# Antibody Fv variants against a ricin B lectin domain

The target was a ricin B lectin domain-containing protein from Pseudonocardiaceae.

Target sequence: MARVCAALLIAGASLVGATGTASAAEVFQTFRNVYSGLCLDDSRDFSVRTFHCNGTNYQRWGVTVWNDGTRQLRNVATNRCLGARKYGAGGVLTSGACGPSSVMSWYVRRAPNGIWFESQEVHADCLVDDGGDYAGGNYVGLTSCIGGHYPTDIAWG

Starting Fv (heavy chain H: and light chain L:, each numbered sequentially): VH: EVQLVESGGGLVRPGRSLRLSCTVSGFTFSDYKISWVRQAPGKGLEWISFIRPTIYGGTKEYAASVKGRFTISRDDSKNIAYLQMNSLKTEDTAVYYCTRSGGRLRLIKIPRGMDVWGQGTTVTVSS VL: DIQMTQSPSSLSASVGDRVTITCRTSQDISKFLAWYQQKPGKAPKLLIFDASTLHTGVPSRFSGSGSGTVFTLTISSLQPEDFAAYYCQQRYSVPLTFGQGTRLEIK

All structures and effects on binding described here were computed, and none was measured.

## Contacts with target D133 and D130

Round 1 tested L:R91->S, which in the model left the binder far worse at binding than its parent (the best design so far, here the starting one). This CDR-L3 arginine had formed a salt bridge with target D133 and a backbone hydrogen bond with G136. The variant could not be placed reliably on the target. Serine is short and uncharged, so losing the charge partner for D133 may have been costly in this particular parent.

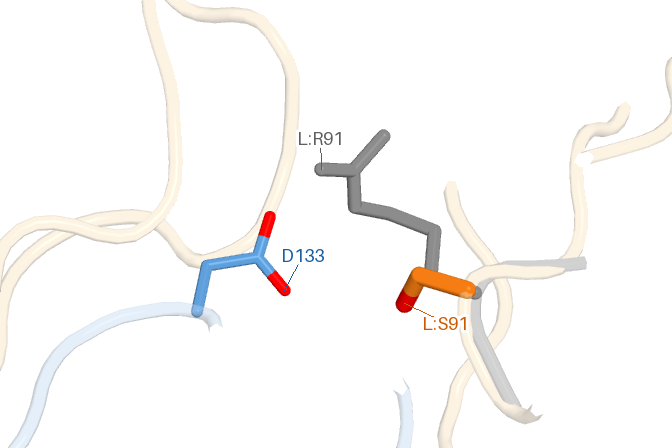
L:R91->S is laid onto the parent's pose beside target D133, with the old side chain gray, the new one orange and target residues blue. Here and below, any dashes link polar atoms that lie close in one sampled model; only those that persist from model to model count as bonds in the text.

In round 2, H:Y56->D/L:V94->T shifted predicted binding very unfavorably, and no dependable complex emerged. H:Y56 in CDR-H2 had hydrogen-bonded to target D130 and rested against both D130 and Y139, whereas L:V94 in CDR-L3 only grazed F46. Replacing an aromatic ring with a negative charge beside D130 was the likelier cause, although neither change was tested alone.

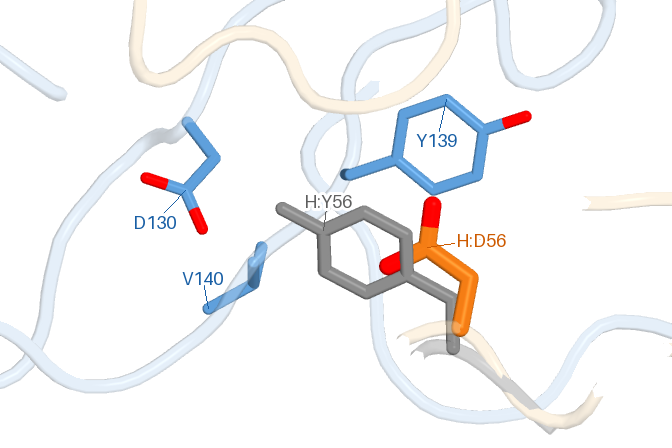
H:Y56->D is overlaid on the parent's pose with target D130, Y139 and V140.

## The heavy-chain CDR3 loop

Owing to H:G102->N/H:R106->A in round 3, the modelled complex weakened greatly. H:G102 had shared a backbone hydrogen bond with target D133. H:R106 had formed a salt bridge with D153 and had both hydrogen-bonded to and lain against T143. The variant's binding mode was unresolved. Alanine could not supply the arginine's charge or reach, and asparagine may have crowded a close backbone approach, so either change could have been responsible.

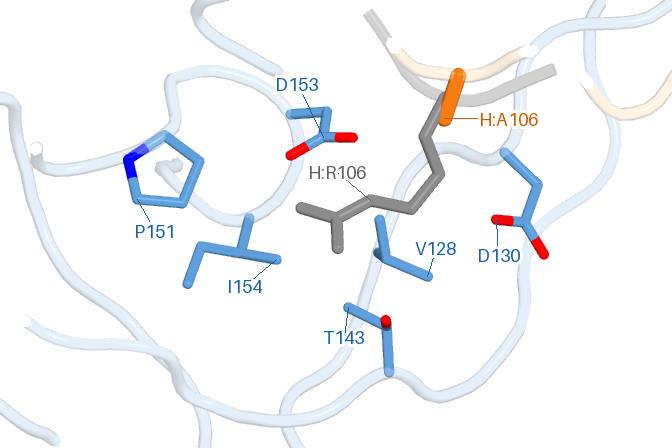
H:R106->A is shown on the parent's pose among target V128, D130, T143, P151, D153 and I154.

For H:S101->K/H:R112->N in round 4, the finding was that predicted binding deteriorated sharply. Both original residues had pressed against target D133, with H:S101 hydrogen-bonding to it and H:R112 to N138. The model found no trustworthy placement for the variant. Lysine kept a positive charge in the loop but may have been too long for the serine's site, and asparagine may have been too short to replace the arginine.

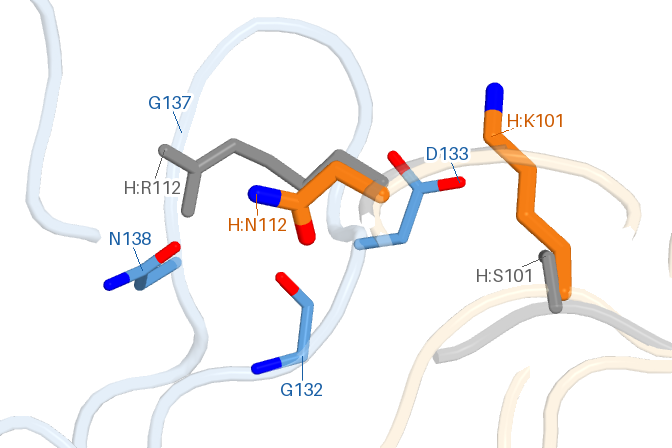
H:S101->K/H:R112->N is superimposed on the parent's pose near target G132, D133, G137 and N138.

Round 5 tried H:S101->A/H:R112->Y, and in the model this pair also left the binder far worse at binding. The position of the Fv was again uncertain. Alanine lacked the hydroxyl that could bond to target D133, and tyrosine put a neutral ring where a flexible, charged side chain had reached N138. Rounds 4 and 5 suggested that at least one of these native residues mattered, without establishing which.

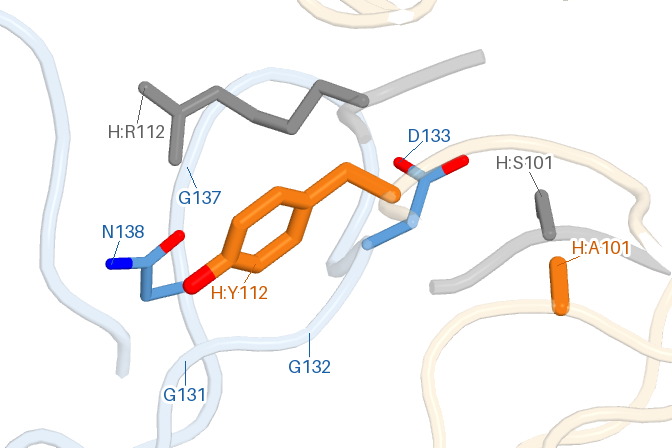
H:S101->A/H:R112->Y is shown with target G131, G132, D133, G137 and N138.

## Around target F51, H52 and A135

In round 6, placing L:S30->Y in the parent shifted predicted binding favorably. The CDR-L1 serine had both touched and hydrogen-bonded to target H52. Tyrosine gave up the hydrogen bond but stayed against the histidine, and elsewhere H:R106 gained contact with V128. A broad aromatic surface may have suited the histidine ring better than a small polar group did. This variant became the parent.

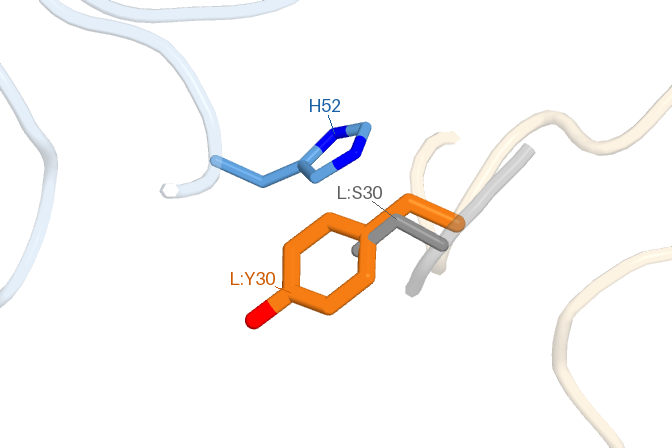
L:S30->Y is shown next to target H52.

With L:F32->I in round 7, the modelled complex weakened. The CDR-L1 phenylalanine had lain against target F51 and G136, and isoleucine kept only G136. L:Y30 picked up F51, and H:R104 gained a salt bridge with D130. However, H:K33 and H:R52 lost their hydrogen bonds to the Y134 backbone, and H:F50 lost contact with A135. The flat ring may therefore have helped seat this target loop against the heavy chain in a way that branched isoleucine could not.

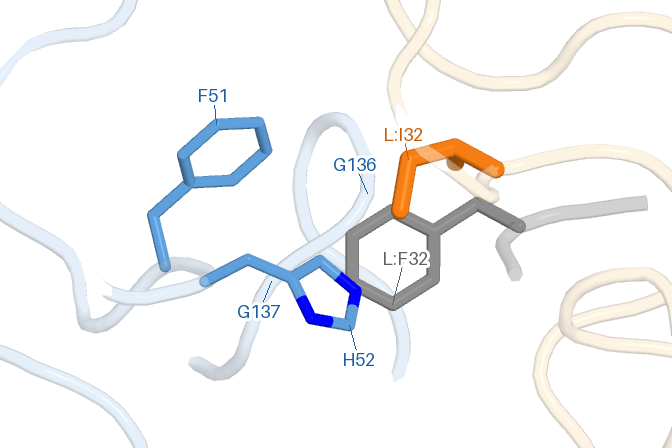
L:F32->I is shown with target F51, H52, G136 and G137.

The result for H:F50->I in round 8 was a steep decline in predicted binding. This CDR-H2 phenylalanine had rested on target A135, and the variant yielded no credible binding geometry. Because isoleucine is also hydrophobic, the ring's shape or reach probably mattered, whether in meeting the small alanine or in supporting neighboring binder residues.

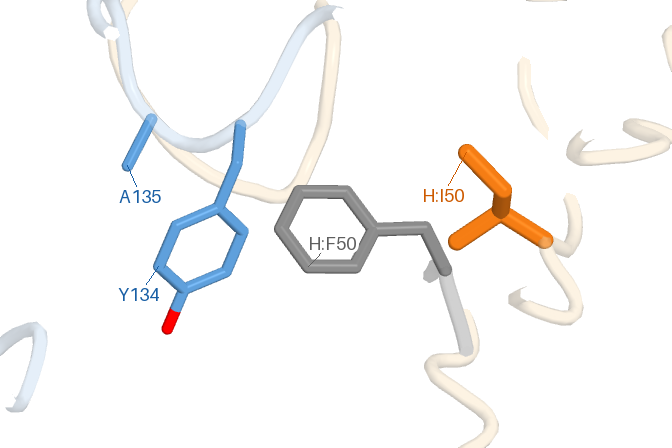
H:F50->I is shown beside target Y134 and A135.

In round 9, L:Y92->N appeared in the model to leave the binder worse at binding. The CDR-L3 tyrosine had sat against target F51, whereas asparagine only brushed R49, F51, A135 and G136. Salt bridges appeared between H:K33 and D133 and between H:R104 and D130, but H:K33 lost its bond to the Y134 backbone and H:R112 no longer lay against D133. The added charge pairs evidently did not compensate, which suggested that F51 was better served by an aromatic partner.

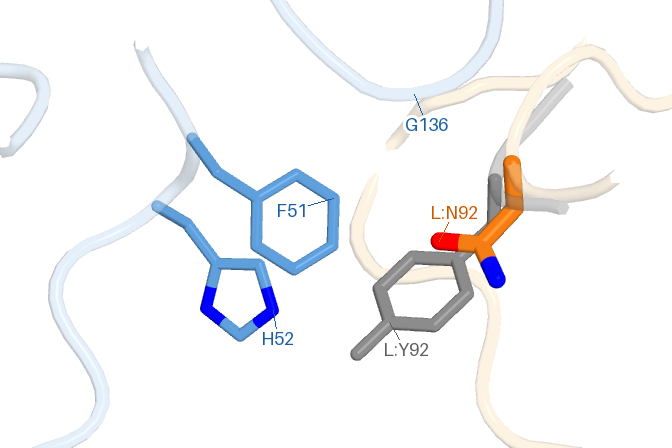
L:Y92->N is shown with target F51, H52 and G136.

## The CDR3 loops and light-chain CDR1

In round 10, introducing H:L105->R/L:R91->S moved predicted binding in a favorable direction. At H:105 in CDR-H3, arginine merely skimmed target D130, as leucine had. L:S91 lost the salt bridge to D133 and the backbone bond to G136, keeping only marginal contact with those residues and A135. Meanwhile, H:K33 in CDR-H1 gained a salt bridge with D133 and lost its bond to the Y134 backbone, and H:R106 left V128.

L:R91->S alone had been very damaging in round 1, so its effect seemed to depend on context, which now included L:Y30 and H:R105. H:K33 may have taken over as the charge partner for D133, and H:R105 may have offered longer-range attraction to the acidic surface. Neither change could be credited separately, and both were carried into the new parent.

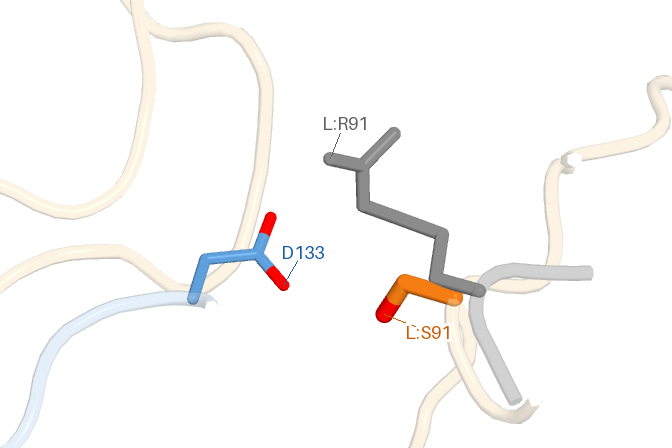
L:R91->S is shown beside target D133.

Owing to L:Y30->H in round 11, the predicted complex weakened. Histidine kept the contact with target H52 and added a hydrogen bond to it, with no other contact changes to explain the decline. Serine and histidine had thus both made this bond, and both fared worse than tyrosine. The larger, less polar ring seemed to count for more than the bond.

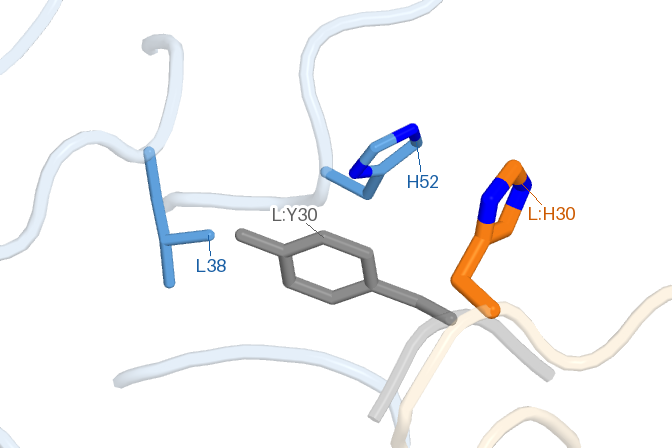
L:Y30->H is shown with target L38 and H52.

For H:G102->N/H:L107->S in round 12, the prediction was that binding deteriorated severely. In this parent, H:G102 made only glancing contact with target G132, D133 and Y139, while H:L107 lay against Y35 and D153. The variant could not be positioned with any certainty. Serine would have removed much of the nonpolar surface facing Y35, but the pair also shared H:G102->N with round 3, leaving the leucine's contribution unclear.

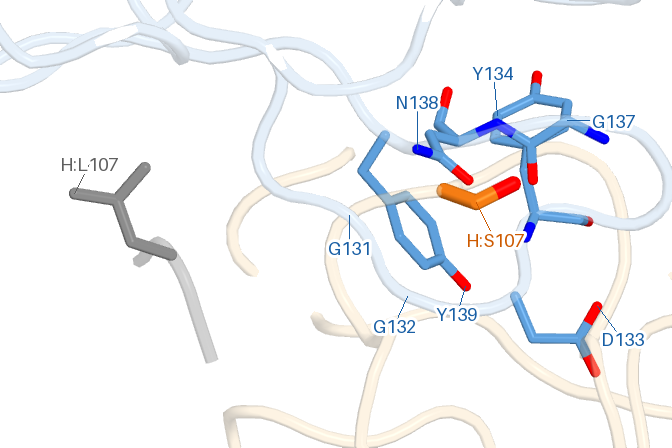
H:L107->S is laid onto the parent's pose, with target G131 to Y134 and G137 to Y139 drawn.

Round 13 tested H:G102->F alone, and in the model it left the binder far worse at binding, without a well-defined complex. The glycine's light contacts with target G132, D133 and Y139 did not in themselves account for such a loss. It may have been needed because there was no room for a side chain, or because the loop required its backbone flexibility. Either reading also fitted the asparagine variants.

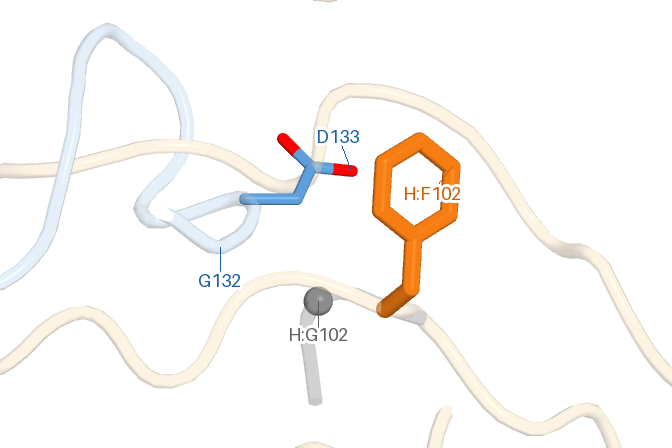
H:G102->F is overlaid on the parent's pose near target G132 and D133.

## The target segment from Y134 to Y139

In round 14, placing H:R52->Y in the parent shifted predicted binding strongly for the worse. The CDR-H2 arginine had hydrogen-bonded to the backbone of target Y134 and lain against Y134 and Y139. No reliable arrangement was obtained for the variant. Despite the aromatic surroundings, a rigid tyrosine probably could not reproduce the arginine's combination of side-chain contact and a well-aimed hydrogen bond.

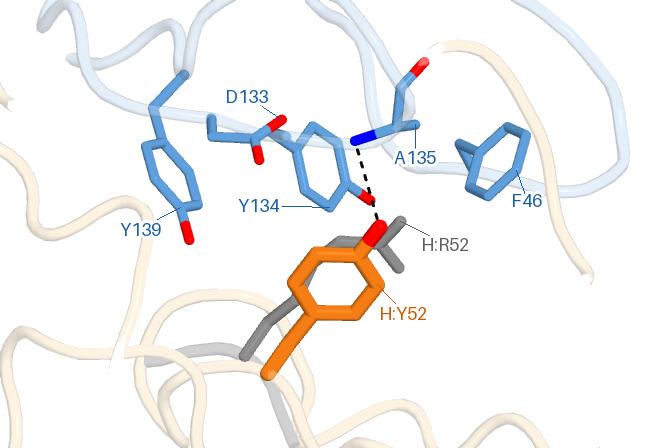
H:R52->Y is shown with target F46, D133, Y134, A135 and Y139.

Round 15 repeated L:F32->I in the current parent, and the modelled complex weakened greatly. Phenylalanine had rested on target G137, whereas isoleucine met F51 and G136, and L:Y30 also gained F51. As in round 7, H:F50 lost A135 and H:R52 lost its bond to the Y134 backbone, and this time H:S101 also lost its hydrogen bond to D133. The recurring losses supported the inference that this ring helped maintain contacts across the heavy chain.

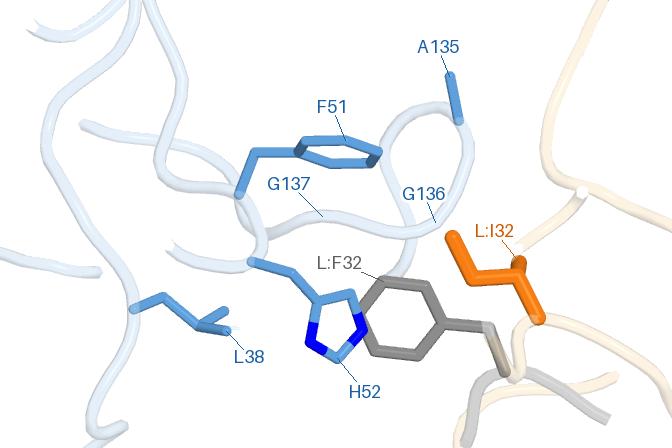
L:F32->I is shown among target L38, F51, H52, A135, G136 and G137.

## The resulting design

The best design was that of round 10, which carried L:S30->Y/H:L105->R/L:R91->S. It was predicted to bind far better than the starting Fv, although its modelled interface was only moderately certain.

Final sequence: VH: EVQLVESGGGLVRPGRSLRLSCTVSGFTFSDYKISWVRQAPGKGLEWISFIRPTIYGGTKEYAASVKGRFTISRDDSKNIAYLQMNSLKTEDTAVYYCTRSGGRRRLIKIPRGMDVWGQGTTVTVSS VL: DIQMTQSPSSLSASVGDRVTITCRTSQDIYKFLAWYQQKPGKAPKLLIFDASTLHTGVPSRFSGSGSGTVFTLTISSLQPEDFAAYYCQQSYSVPLTFGQGTRLEIK

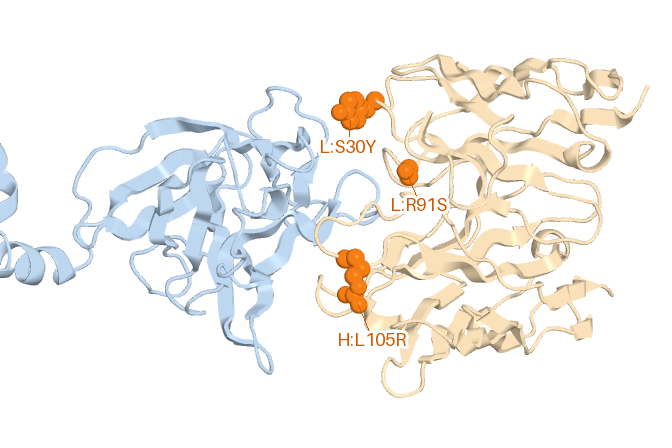
The whole final complex is shown with the target pale blue, the binder pale orange and the side chains that differ from the start as orange spheres.

## What the target wants from a binder

The predictions favored positive charges and hydrogen-bond donors facing the target's aspartates. H:K33, H:S101 and H:R112 surrounded D133, H:R104 and H:Y56 engaged D130, and H:R106 paired with D153. The support for these positions came from modelled contacts and paired changes, so their individual importance remained uncertain, as did that of the nonpolar H:L107 against Y35.

Single changes gave firmer support for aromatic side chains: L:Y30 against target H52, L:Y92 against F51, L:F32 beside G136 and G137, and H:F50 against A135. They also favored arginine at H:52, reaching the Y134 backbone, and glycine at H:102.

The predictions argued against exchanging those rings for isoleucine or smaller polar residues, even where a hydrogen bond or salt bridge was gained. They also disfavored adding a side chain at H:102 and, less certainly, placing an acid beside target D130. Serine at L:91 was favored only in the company of L:Y30 and H:R105.